# Designing a minibinder against a Cytophagales recombinase

The target is a resolvase/invertase-type recombinase catalytic domain-containing protein from Cytophagales.

Target sequence: MAQNIAYLRVSTLDQDLEKNKSEILHLANDRNLGQVRFVEEKVSGKVHWRQRKIAGVLEELTSGDAILLSEFSRLGRSMLECMEIISIAVQKGIRVYTVKGAWQLDDTI

Starting binder: SKKEIVKIMKELLEFVKRKGSKNFSPSMYRSMKRKIEKLASSDDFDDDDVDELADEFLEIILEIINDQ

Predicted structure:
């Protein structure tokens, strides 16, 4: 059975956390995904992403599993970190969904 | 660094091309590859420009692979 993990950056406001969880649950339902397990992590300014919970998520998941996010920026402190994480996930066959990722393709021009 | 971002963009683009997808045409591949090469060869892009282009690139890649 495929695993679906939502990775969330924990803020100081409970309202933000609940809003993000609700959006992710709607995303999972829209994509006909099963049960979602939430992994929550406080952002650290000095900890490399390989020492954060997201690294454990990438290690645990395999092809056919999914990661759900509010947006890419929640993965890391820089675009490079986000790209490193996404590249590993994609090449392992882990599906990646973002709440705002229902955009149309950009090849129409 | 721009150099590392460009490297990852190239790796992802070739991975998606090899995997194949109904939403990934040869013209999309050529357009994305040209944008990556322009980013790599030009000194006109500041760090914010690079980050914006990388974000746009990721959105396109994920839309392609998630829509399979």
């Amino acid at each position: 059975m495929a695993q679906n993990i939502a990775y969330l950056r924990v803020s100081t406001l409970d309202q933000d956390l609940e809003k993000n969880k609700s959006e992710i649950l709607h995303l999972a339902n829209d994509r006909n995904l099963g049960q979602v397990r939430f992994v929550e992590e406080k952002v650290s300014g000095k900890v490399h992403w390989r020492q954060r919970k997201i690294a454990g998520v990438l290690e645990e998941l395999t092809s056919g599993d999914a990661i759900l996010l509010s947006e890419f920026s929640r993965l890391g402190r820089s675009m490079l970190e986000c790209m490193e994480i996404i590249s590993i996930a994609v090449q392992k066959g882990i599906r990646v969904y973002t709440v705002k990722g229902a955009w149309q393709l950009d090849d129409t021009i | 660094s721009k150099k590392e971002i460009v490297k990852i963009m190239k790796e992802l683009l070739e991975f998606v091309k090899r995997k194949g997808s109904k939403n990934f045409s040869p013209s999309m591949y050529r357009s994305m590859k040209r944008k990556i090469e322009k980013l790599a060869s030009s000194d006109d892009f500041d760090d914010d420009d690079v980050d914006e282009l990388a974000d746009e690139f990721l959105e396109i890649i994920l839309e392609i692979i998630n829509d399979q």

All structures here are modeled, and every outcome is a computed prediction rather than a measurement.

## A54R and I60N

Q: In the binder's third helix, A54 rests against target M79 and M83, while I60 has no lasting target contact. What do A54R and I60N do together?

A: Predicted affinity falls. The binder shifts, R54 keeps only M79, and binder D51 loses M79. Arginine may be too bulky here, though I60N could also contribute. The starting design stays.

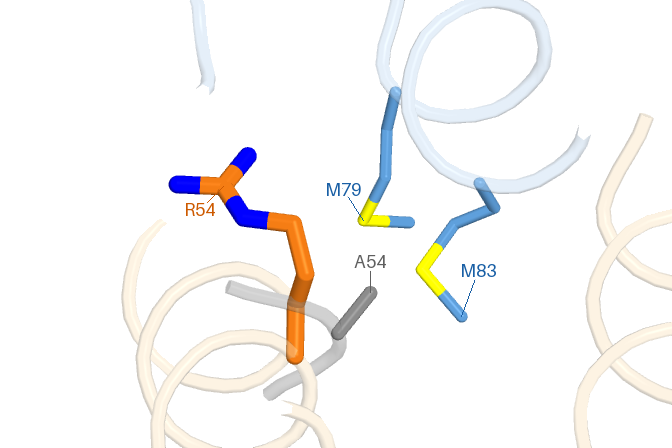
A54R near target M79 and M83, with the old side chain gray, the new one orange and target residues blue. Here and below, any dashes link polar atoms that lie close in one sampled model; some don't hold up in repeat predictions, and the text doesn't count them.

## D55V

Q: Binder D55, also in the third helix, lies against target M79. How does valine fare there?

A: It is expected to enhance affinity. V55 packs against target F72 instead, and a nonpolar side chain probably suits these oily neighbors better than a carboxylate does. This variant becomes the best design so far.

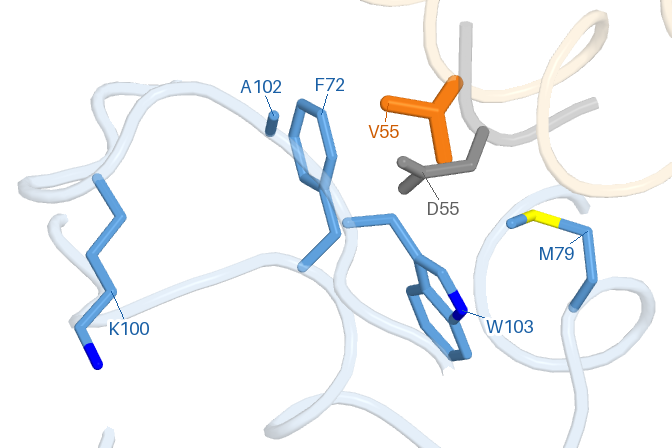
D55V with target F72, M79 and W103.

## D48Y

Q: Binder D48 makes no consistent contact with the target. What happens with tyrosine in its place?

A: Predicted affinity is about the same. Y48 finds no stable partner either, although binder E59 loses a contact with target G101. The replacement is not kept.

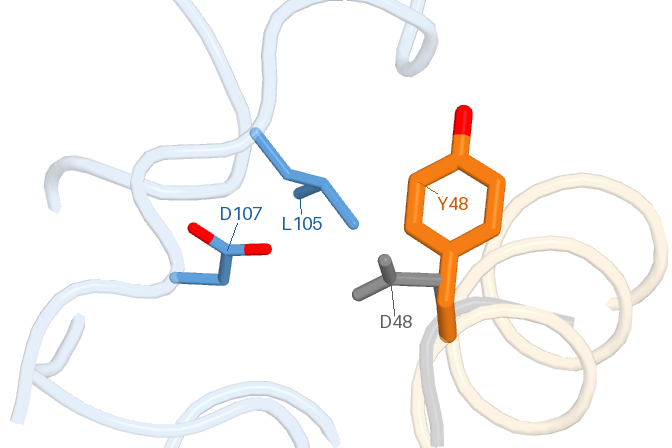
D48Y with target L105 and D107.

## E4K and E59K

Q: E4, in the binder's first helix, touches target L80, and E59, in the third, touches target F72 and G101. What if both become lysine?

A: Predicted affinity rises. K4 still meets L80, while K59 only grazes F72 and G101, so the contacts do not explain the gain. Reversing the charges may help, but neither replacement can be credited alone. Both are carried forward.

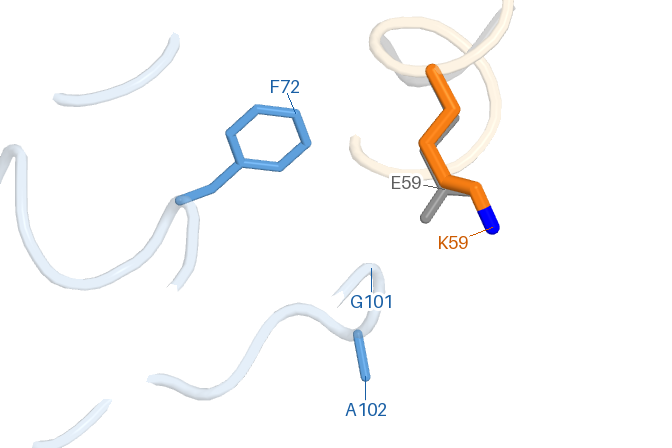
E59K with target F72, G101 and A102.

## A54D

Q: In the best design so far, binder A54 sits against target M79. What does aspartate do here?

A: The variant is a far poorer predicted binder. D54 still touches M79, but the binder moves, and its K4, I5 and I8 lose target L80, M79 and M83, respectively. Binder M9 gains M83, and K4 forms a salt bridge with target E84 while nearing the like-charged target R50. As with arginine, a larger, charged residue seems to fit poorly beside the methionines. A54 stays.

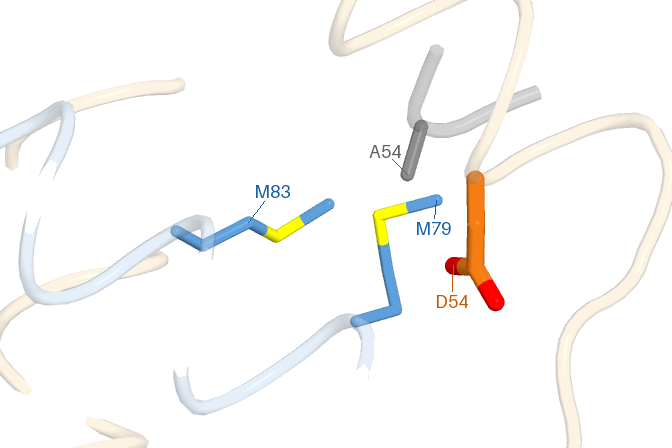
A54D with target M79 and M83.

## L12R

Q: Binder L12, in the first helix, packs against target S87 and V90. How does arginine compare?

A: Predicted affinity falls sharply. R12 keeps both neighbors and hydrogen-bonds to S87. Elsewhere, binder F57 gains target M83 and binder D51 loses target M79. The new bond probably cannot repay the cost of placing a charge against V90, so leucine remains.

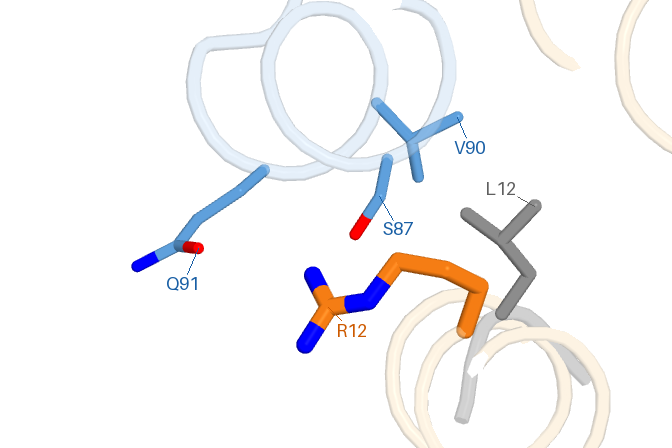
L12R with target S87, V90 and Q91.

## I8L and L62A

Q: Binder I8 lies on target M83 and E84, and binder L62 on target F72 and V96. What comes of pairing I8L with L62A?

A: The pair is expected to reduce affinity greatly. L8 keeps the same partners, but A62 no longer reaches V96. The binder shifts, bringing its I65 against target R95. Lost hydrophobic packing at position 62 is a plausible cause, though I8L may share the blame. Neither is kept.

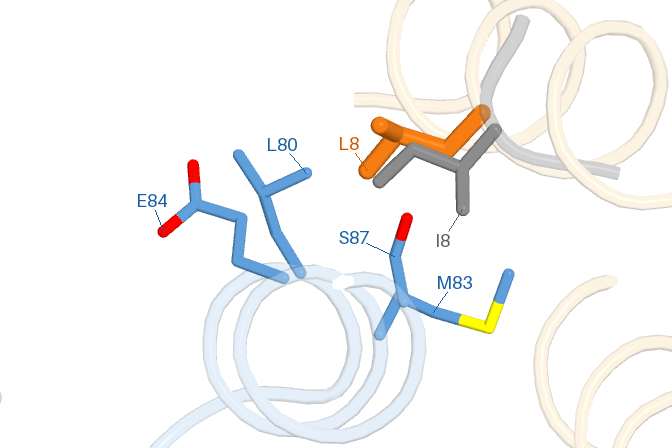
I8L with target L80, M83, E84 and S87.

## K4R

Q: Binder K4 touches target L80. Does arginine behave differently?

A: Predicted affinity holds roughly steady. R4 also touches L80, and binder K59 gains contact with target G101. The two long, positive side chains appear interchangeable here, and lysine stays.

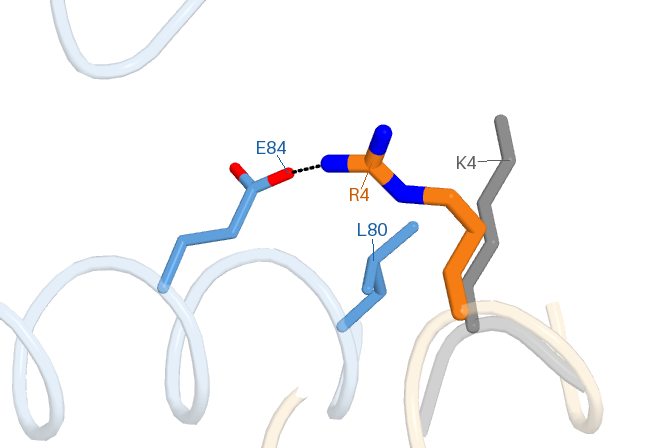
K4R with target L80 and E84.

## Y29E and A54G

Q: Y29, in the binder's second helix, has no regular target contact, while binder A54 rests on target M79. What follows from Y29E with A54G?

A: This variant is a better predicted binder. E29 stays out of the interface, and G54 only brushes target M79 and M83. Binder M9 gains M83, and binder K59 gains target G101. Glycine may let the helices settle closer to the target, which fits the losses with larger residues at 54, but an effect of Y29E cannot be excluded. Both join the best design so far.

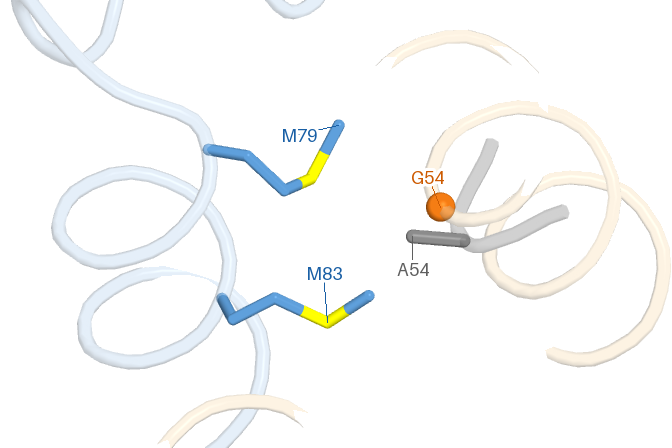
A54G with target M79 and M83.

## L58Y and N66L

Q: Binder L58 nestles among target F72, M83 and I86. Binder N66 hydrogen-bonds to the backbone of target V96 and touches Y97. What do L58Y and N66L do?

A: Predicted affinity falls steeply, and the model cannot place the binder reliably, so there are no contacts to interpret. Tyrosine may overfill the site at 58, and leucine's side chain at 66 cannot hydrogen-bond. Either could be responsible, and both are dropped.

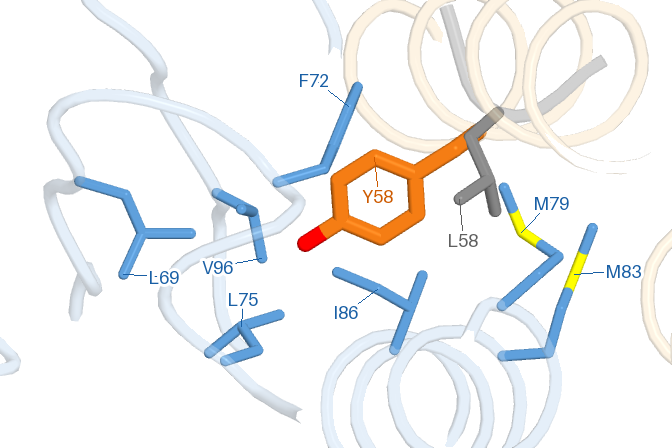
L58Y laid onto the earlier design's pose, with target F72, M83, I86 and their neighbors.

## I65A

Q: Binder I65, near the end of the third helix, presses on target V90. What is the effect of alanine?

A: Predicted affinity rises. A65 still touches V90, and binder N66 adds a contact with target R95. The smaller side chain may let the helix end approach the target's strand more closely. I65A is carried forward.

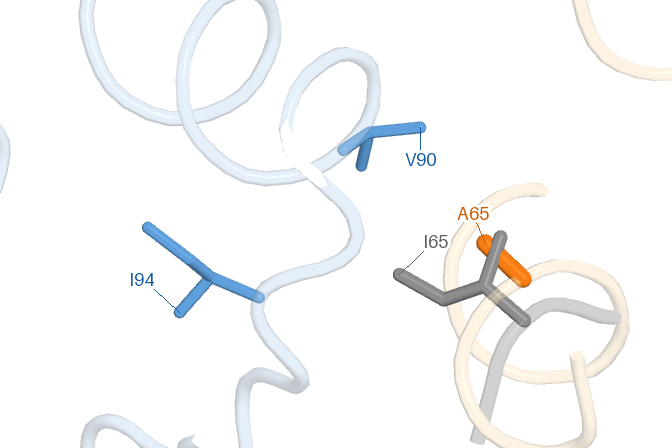
I65A with target V90 and I94.

## L62Y

Q: Binder L62 spans target F72 and V96. How does tyrosine fare in that space?

A: It makes a poorer predicted binder. Y62 keeps F72 but loses V96, as alanine did in the earlier pair. This suggests that the site needs leucine's shape rather than sheer size, and L62 stays.

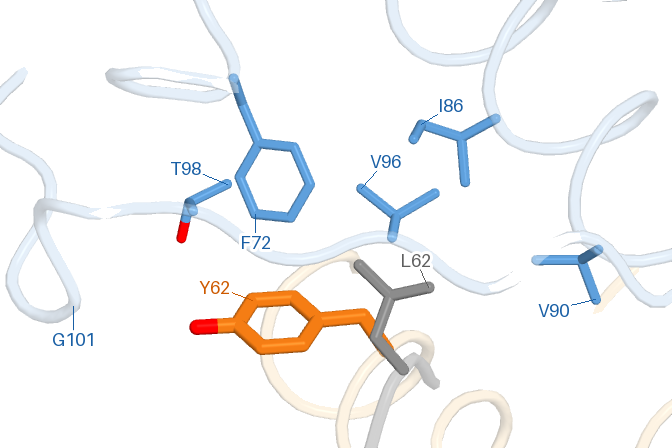
L62Y with target F72, I86, V90 and V96.

## K3D and V50I

Q: Neither K3, in the binder's first helix, nor V50, in its third, holds a contact with the target. What do K3D and V50I bring?

A: Predicted affinity hardly moves. D3 has no stable partner and I50 only skims target M79, so both positions seem peripheral. Neither replacement is kept.

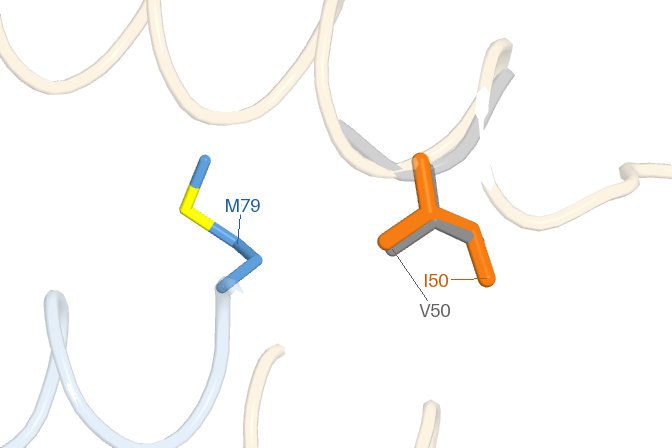
V50I with target M79.

## K59T and N66Y

Q: Binder K59 now hydrogen-bonds to the backbone of target G101. Binder N66 does the same with target V96, and touches R95 and Y97. What happens with K59T and N66Y?

A: Together they are expected to reduce affinity. Y66 packs along target R95, V96 and Y97 and bonds to the backbone of V96 and Y97, but T59 loses G101 and only lightly meets target F72. Binder V50 gains target M79 as binder D51 loses it, and binder A65 leaves target V90. These losses may outweigh the gains at 66, though the two replacements cannot be separated. Both are set aside.

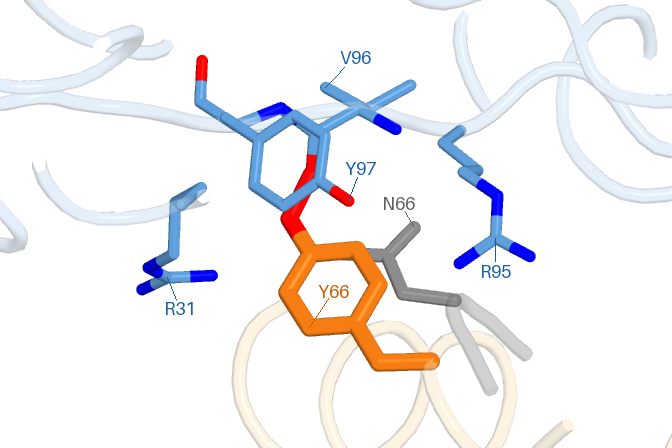
N66Y with target R95, V96 and Y97.

## I5R and F57M

Q: Binder I5 packs into target M79, L80 and M83, while binder F57 just reaches M83. What is the result of I5R with F57M?

A: The variant is a much poorer predicted binder, with no dependable modeled placement. A charge in the nonpolar patch around position 5 is a likely problem, but F57M could also disturb the binder's own packing. Neither is retained.

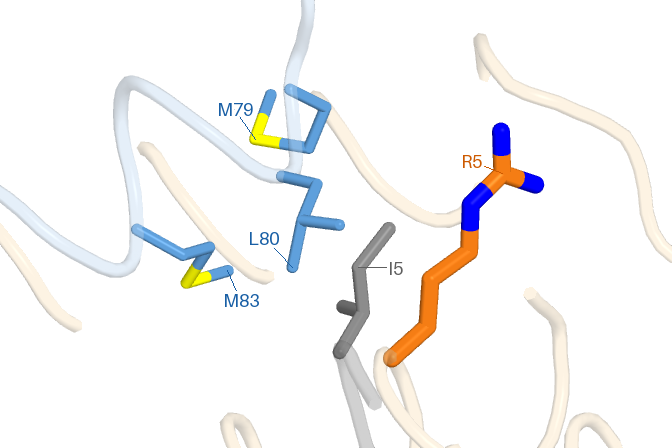
I5R laid onto the earlier design's pose, with target M79, L80 and M83.

## I61V

Q: Binder I61, in the third helix, makes only glancing contact with target V90. What does valine change?

A: Predicted affinity is essentially unchanged. V61 packs against V90 with no apparent benefit, suggesting that either branched side chain suffices. I61 stays.

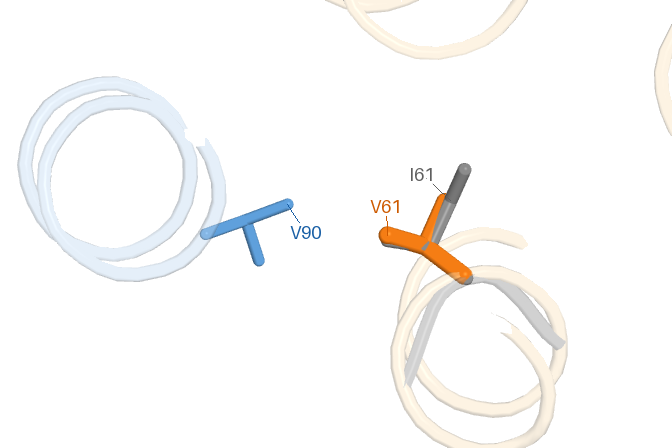
I61V with target V90.

## The best design overall

The best design carries E4K, Y29E, A54G, D55V, E59K and I65A. Its predicted affinity is far higher than the starting binder's, and its interface is modeled with confidence.

Final sequence: SKKKIVKIMKELLEFVKRKGSKNFSPSMERSMKRKIEKLASSDDFDDDDVDELGVEFLKIILEIANDQ

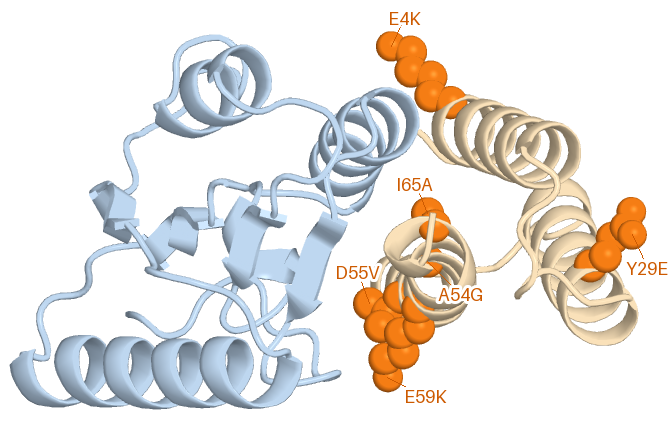
The final complex, with the target pale blue, the binder pale orange and the side chains that differ from the start as orange spheres.

## What this target wants from a binder

The predictions favor nonpolar side chains along the target's helical surface. In the binder's first helix, I5, I8 and M9 gather around target M83, with I5 also covering M79 and L80, while L12 and F15 meet target V90. In the third helix, L58 fits among target F72, M83 and I86, and L62 bridges F72 and V96. Valine is preferred to aspartate at binder position 55, where it finally rests on target W103.

Around this patch, the favored design has hydrogen bonds from binder D51 to target W103, binder K59 to the target's G101 backbone, and binder N66 to its V96 backbone. Lysine and arginine serve equally well at binder position 4. Small residues are favored at binder position 65 and probably at 54, although glycine there appears only alongside Y29E.

The predictions argue against aspartate at binder position 54, arginine at 12 and tyrosine at 62. Paired replacements also cast doubt on arginine at 5 or 54, tyrosine at 58 and alanine at 62. An added hydrogen bond is not enough by itself: the models favor keeping the nonpolar patch snugly packed and free of buried charge.